Binding the KIB1-4 beta-propeller of Carex littledalei with a helical minibinder

A phenylalanine on one strand of the target, the KIB1-4 beta-propeller domain-containing protein of Carex littledalei, lay against both helices of a 65-residue starting binder. All structures and outcomes described here were computed, and none was measured.

The target sequence was: MSVRCKPGDDRWDIIGPGHEVCLLLRDHNGVTKIWDISSHKELYVIPPPKYEDMSFGPYLVESCGDILAVCYNRASKATNYKFYIHLLEFGNGKGNPCWVKLSSIGDRILFFDFTLLTGRGFGLRASDFARFKANCIYFVDNVLRIGHVQLINMYDIENGDIYDCNESLWLMQDEP

The starting binder was: MKIKLSKETRKEIESALAQIKAMRKFADELKEEGNEELAEEVEEAERSMSRILRRAIKLLKKNLK

Folding the sequences together gives this model.
């Protein structure tokens, strides 16, 4: 089964005609690339979102038909994060997609592993789960540890605060 | 029988799994073409996505009881 752009989604409709399978990839320089993997053609090359300070990311995720980029900056104190979320917009009249800042991701939740220098996130809708709060980013980072245990943390986009999720984890590559 | 997952959540998980498969296939094809550098980038993305998906599924299983 091949991966497809979603038909009827405005953000993917610009890509969809004539392209059977598209892949979202971030290179080592933070540049986002969209590939048609059946033809091995690079369709779009999109520079990273602009930020003043040294930021980690972008970390890419596909959620609910949207392409999102998450960057973060860590102040000198390891627990003081600032997150930036952008949506990829295809139709801006200039022809190349560009990043547009978001202040909310709605009822979505995103998961990231910031212990990896580059990586893809995973998104879900919070409404399916009683214990997960909407409009939040759940993540792990090496600097947020208690002893040898790495905890999942939650960033609340609405108020900008970070919380321990009270779930131990997890770097786990344990078995299955 | 999957009791509590919505269709939307199933679609997100299935899409992630399909992307992982596509990344593996694409990386193999790039190696066959001699494009080792791009193949390594694709493999890194695949490993990252696989790792976060596995962790997310574990967490979701704990919260489905």
């Amino acid at each position: 089964m091949s991966v497809r752009c979603k038909p009827g989604d405005d953000r993917w409709d610009i890509i969809g005609p004539g392209h059977e399978v598209c892949l979202l990839l971030r290179d080592h320089n933070g540049v986002t690339k969209i590939w048609d993997i059946s033809s091995h053609k690079e369709l779009y090359v999109i520079p990273p979102p602009k930020y003043e300070d040294m930021s980690f990311g972008p970390y890419l995720v596909e959620s609910c038909g949207d392409i999102l980029a998450v960057c973060y900056n860590r102040a000198s104190k390891a627990t003081n994060y600032k997150f930036y979320i952008h949506l990829l917009e295809f139709g801006n009249g200039k022809g190349n997609p560009c990043w547009v800042k978001l202040s909310s991701i709605g009822d979505r939740i995103l998961f990231f592993d910031f212990t990896l220098l580059t990586g893809r996130g995973f998104g879900l809708r919070a409404s399916d789960f009683a214990r997960f709060k909407a409009n939040c980013i759940y993540f792990v980072d090496n600097v947020l540890r208690i002893g040898h245990v790495q905890l999942i943390n939650m960033y609340d986009i609405e108020n900008g605060d970070i919380y321990d999720c009270n779930e131990s984890l997890w770097l786990m590559q344990d078995e299955p | 029988m999957k009791i509590k997952l919505s269709k939307e959540t199933r679609k997100e998980i299935e899409s992630a799994l399909a992307q992982i498969k596509a990344m593996r296939k694409f990386a193999d094809e790039l190696k066959e073409e001699g494009n080792e550098e791009l193949a390594e980038e694709v493999e890194e993305a695949e490993r990252s996505m696989s790792r976060i998906l596995r962790r997310a599924i574990k967490l979701l299983k704990k919260n489905l009881k």

That phenylalanine, target F122, met binder A16 in helix 1 and binder L53 and A56 in helix 2. Each step changed the best design so far, called the incumbent, and was judged against it.

In the first step, E8->S in helix 1 and E41->Q in helix 2 were predicted to make the binder more potent, and both were kept. Position 8 only grazed target R125 before and after, while position 41 loosened its contact with target D27. Binder E12 gained packing on target L124, but the contacts offered no clear explanation.

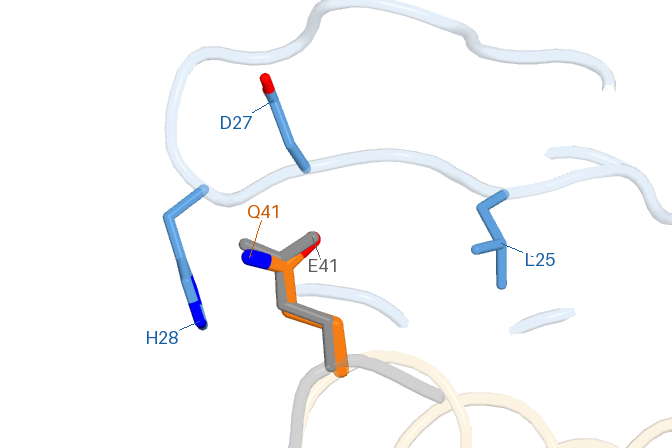
E41->Q beside target L25, D27 and H28, with the old side chain gray, the new one orange and target residues blue. Each close-up shows one of several predicted models, with close polar atoms joined by dashes; the discussion ignores those that don't recur across predictions.

With E12->R, L30->H and L60->T, the modelled binder gripped far worse, and the incumbent stayed. No reliable pose emerged. Binder E12 had lain on target F122 and L124, and binder L60 on target L124 and F129, so a reversed charge or a smaller, polar side chain may have disturbed this hydrophobic patch.

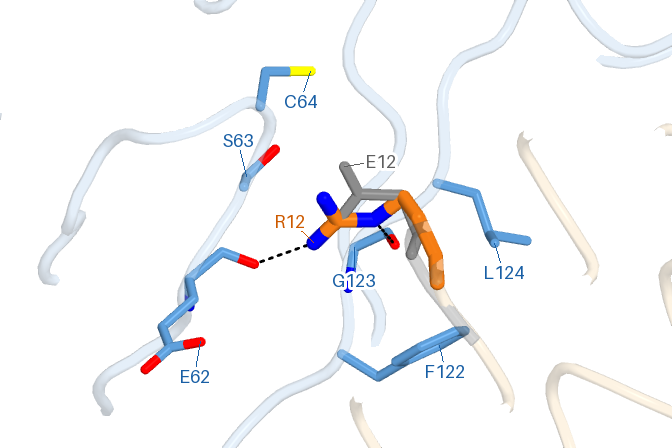
E12->R with target E62, C64, F122 and L124.

According to the model, S6->D, M49->E and K65->R likely diminished binding greatly, and they were dropped. In the opening loop, binder D6 replaced a hydrogen bond to target D128 with a like charge. The pose shifted, and the terminal arginine lost the lysine's contacts with target S127 through A130. A new salt bridge from binder E49 to target R120 evidently did not compensate.

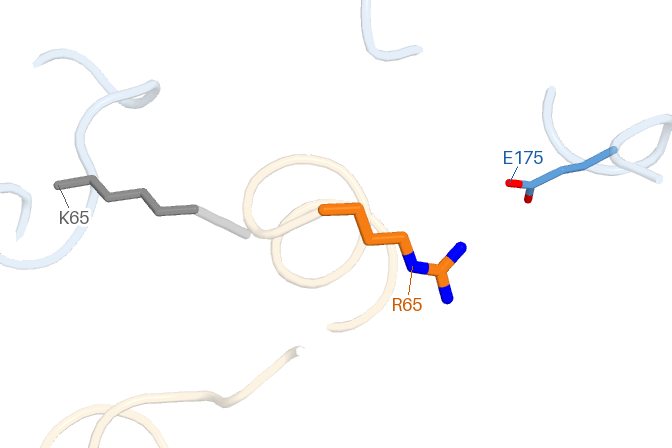
K65->R near target E175, with the old binder laid onto the new pose.

With L53->I and R55->K in helix 2, predicted binding was roughly maintained, leaving the incumbent in place. Isoleucine still covered target F122, while position 55 exchanged a salt bridge with target D113 for a hydrogen bond to target Q150.

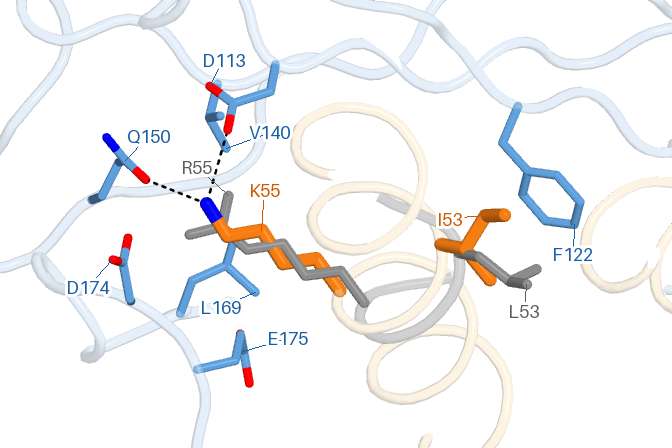
R55->K and L53->I among target D113, F122 and Q150.

When the binder carried S6->K and R55->A, its computed affinity rose, and it became the incumbent. Binder K6 rested on target D128, a plausible partner for a positive charge, in place of the serine's hydrogen bond. Binder A55 gave up the salt bridge and packed on target L169. The pose shifted, and binder S8 now hydrogen-bonded to target D128.

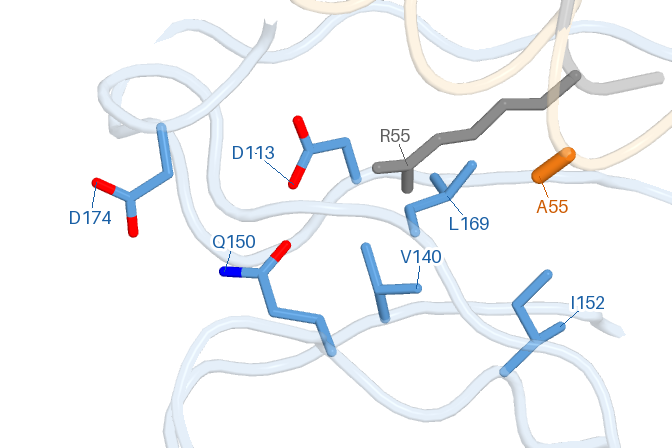
R55->A among target D113, I152 and L169.

Introducing K6->L and L60->F impaired predicted binding, and neither was retained. Leucine still touched target D128 but offered it no charge, and binder T9 lost its hydrogen bond there. The phenylalanine kept target F129 and F132 but lost L124, perhaps because a rigid ring fitted poorly.

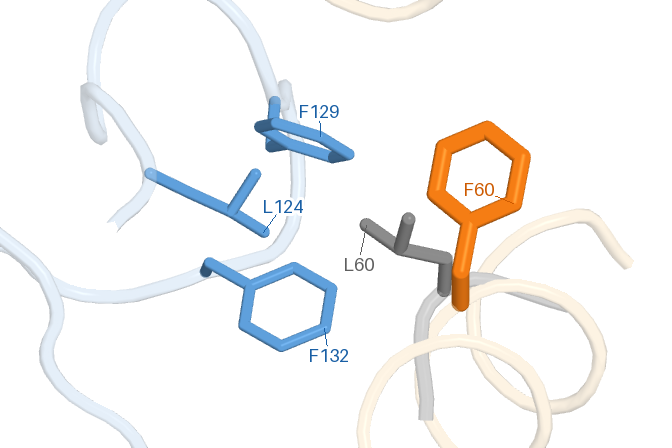
L60->F with target L124, F129 and F132.

E12->W, A56->N and N63->I were predicted to leave the binder far less potent, and were discarded. Without a dependable pose, the cause remained uncertain. Binder A56 had sat against target F111 and F122, an unpromising place for a polar amide, and the other changes added bulk beside target F122 and removed a polar group beside target R131.

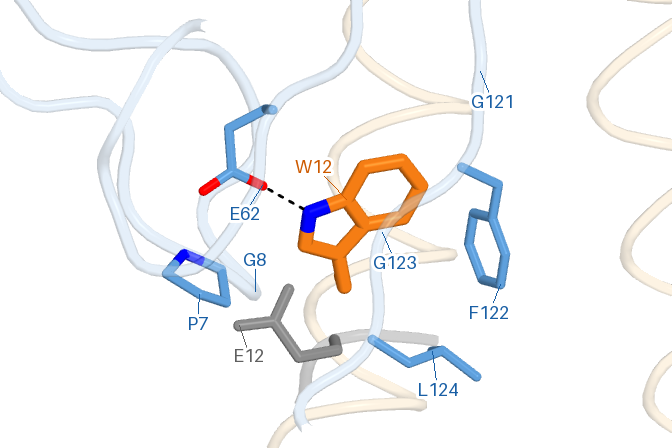
E12->W with target E62, F122 and L124.

With E29->M in helix 1 and V42->N in helix 2, the modelled grip was worse, so the incumbent stood. Methionine touched target H40 but lost the glutamate's hydrogen bond. Valine had packed on target L23 and L25, whereas asparagine merely brushed L25, suggesting that these leucines preferred a nonpolar partner.

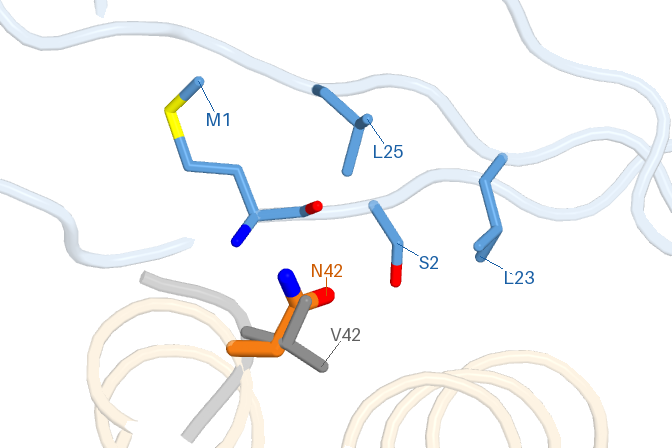
V42->N beside target L23 and L25.

By the model's account, A45->V and R54->E likely diminished binding, and both were set aside. These helix 2 positions moved from marginal contact to packing on target R120 and L169, respectively. However, binder Q41 lost target D27 and H28, and binder E44 lost a hydrogen bond to target T118, possibly because the branched valine displaced its neighbours.

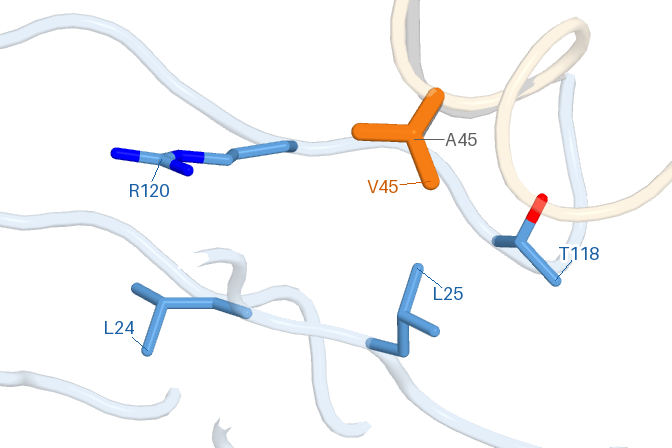
A45->V near target L25, T118 and R120.

After R54->Q and L59->V, binding was presumably maintained, and the incumbent was unchanged. Position 54 stayed peripheral. Binder V59 still met target F111, F132 and Y138 and traded E167 for I152, so this aromatic cluster appeared to accept a shorter aliphatic side chain.

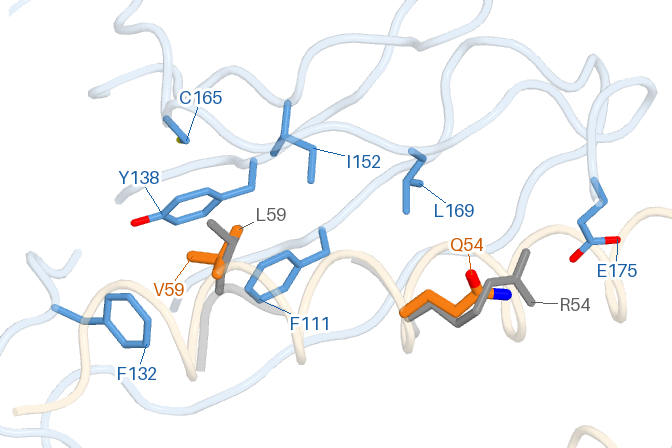
L59->V and R54->Q with target F111, F132, Y138 and L169.

When the binder carried E12->T and V42->W, its expected affinity held about steady, and neither was adopted. Threonine kept target F122 but lost L124. Tryptophan extended the valine's contacts to target L24 and W35, while binder M23 and F26 lost target L23, so gains and losses may have cancelled.

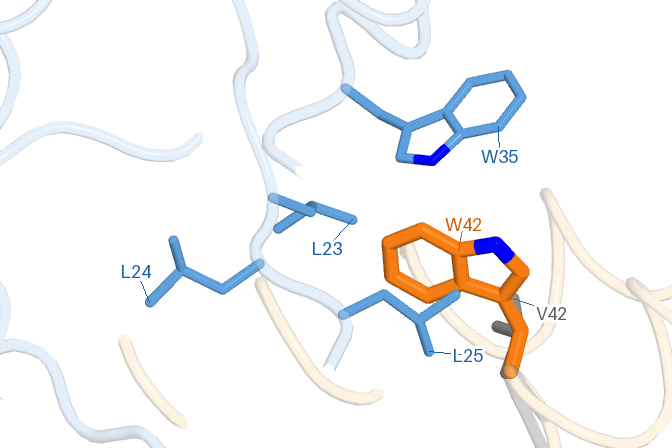
V42->W with target L23, L24, L25 and W35.

Introduced together, Q41->E, E44->N and L60->I improved predicted binding and were carried forward. The restored glutamate hydrogen-bonded to target H28, although binder N44 gave up hydrogen bonds to target T118. Isoleucine preserved contact with target L124, F129 and F132. No single change could be credited.

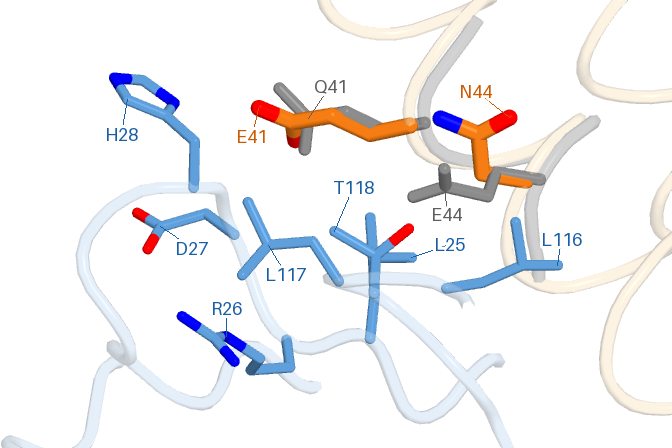
Q41->E and E44->N near target D27, H28, L116 and T118.

I52->G and N63->E were predicted to make the binder more potent, and both entered the incumbent. Glycine gave up most of the packing on target F111, F112 and D113, yet binder M49 gained a backbone hydrogen bond to target R120, as though helix 2 had settled closer. Near the end of that helix, binder E63 hydrogen-bonded to the backbone of target A130 as well as R131.

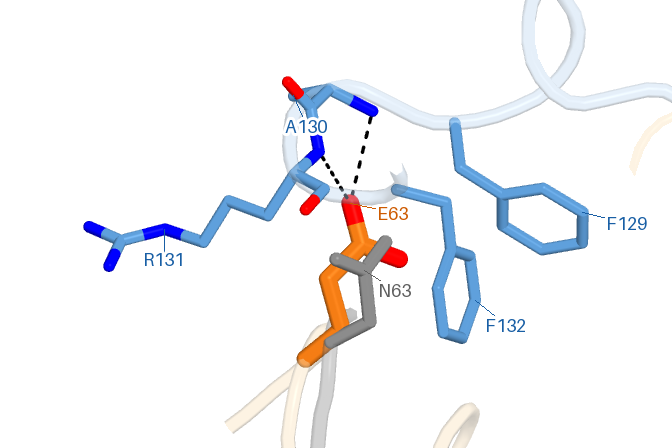
N63->E with target F129, A130, R131 and F132.

With M49->N and A55->R, the modelled binder gripped far worse, and the pair was rejected. Arginine regained its salt bridge with target D113, but the pose shifted and position 49 lost its backbone bond to target R120. Either a polar residue at 49 or the long, charged one at 55 could have been responsible.

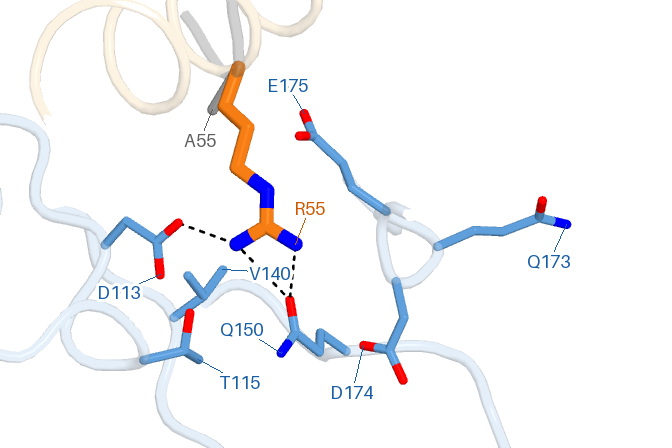
A55->R near target D113 and Q150, with the old binder laid onto the new pose.

The model indicated that S8->T, V42->E and E63->K likely diminished binding, and none was kept. Threonine preserved the hydrogen bond to target D128. Binder E42, like the earlier asparagine, withdrew from target L23 and L25, and binder K63 lost the bond to target A130 while bringing a positive charge beside target R131.

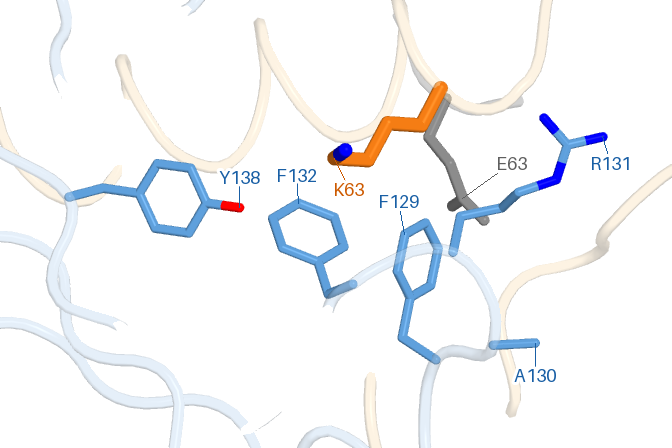
E63->K with target F129, A130 and R131.

With L53->A and A55->P, predicted binding was sharply reduced, and the incumbent remained. Alanine hardly reached target F122, which both leucine and isoleucine had covered. Proline kept target I152 and added L169, but it lacks a backbone amide hydrogen and may have strained helix 2.

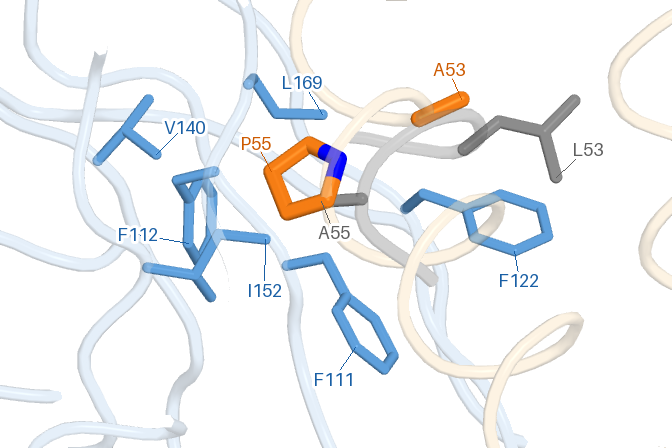
A55->P and L53->A with target F122, I152 and L169.

When the binder carried S48->G, M49->I and A55->L, its computed affinity barely moved, and the incumbent was retained. Binder L55 spread from target I152 to F111, Y138, F139 and L169. Positions 48 and 49 both lost hydrogen bonds to the target R120 backbone, which perhaps offset that packing.

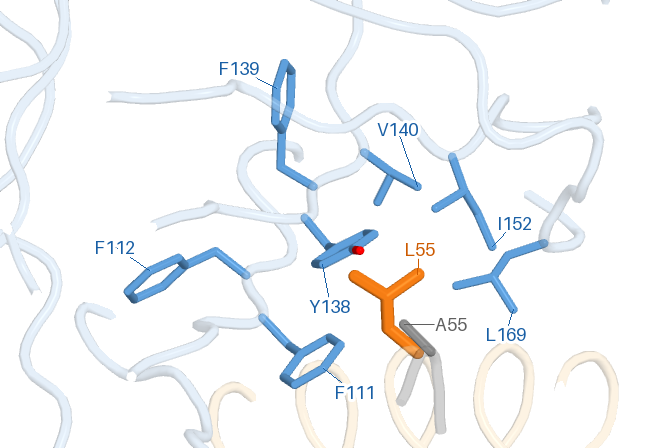
A55->L among target F111, Y138, I152 and L169.

Introducing A45->D and G52->Y severely impaired predicted binding, and both were discarded. Aspartate brought a charge against target L25 and R120, and tyrosine packed on target F112, D113, R120 and G121. Binder E12 meanwhile lost target F122 and L124, suggesting that added bulk under helix 2 had disturbed helix 1.

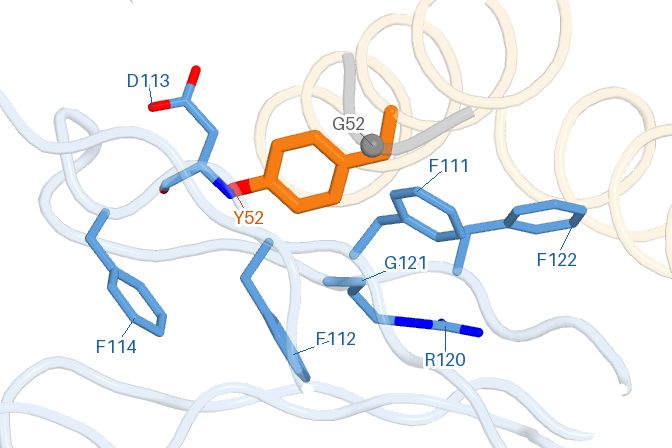
G52->Y among target F112, D113, R120 and G121.

The best design overall combined S6->K, E8->S, E44->N, I52->G, R55->A, L60->I and N63->E. It was predicted to bind far better than the start, with a confidently modelled interface.

Its sequence was: MKIKLKKSTRKEIESALAQIKAMRKFADELKEEGNEELAEEVENAERSMSRGLRAAIKLIKKELK

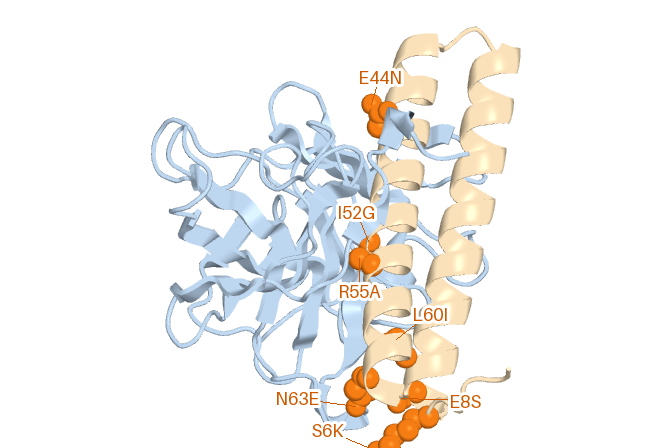
The final complex, with the target pale blue, the binder pale orange and side chains that differ from the start as orange spheres.

Although no step isolated a single change, the predictions favored hydrophobic cover for two target patches. Binder A16 and A56, with aliphatic residues at 53, 59 and 60, served the patch around target F111, F122, L124, F129 and F132. Binder M23, F26 and a nonpolar residue at 42 served the one around target L23 and L25. Along helix 2, the favored design had small residues at 45, 52 and 55 and a nonpolar one at 49, though leucine at 55 appeared tolerable.

Around these patches, the predictions favored binder K6, S8 and T9 at target D128, glutamates at 29 and 33 facing target H40, and binder E63 beside target A130 and R131. Binder R51 paired with target D113 and E175. They disfavored designs with an acid at 6, arginine or tryptophan at 12, polar residues at 42, 49 or 56, more bulk at 45, tyrosine at 52, alanine at 53, proline at 55, or threonine or phenylalanine at 60.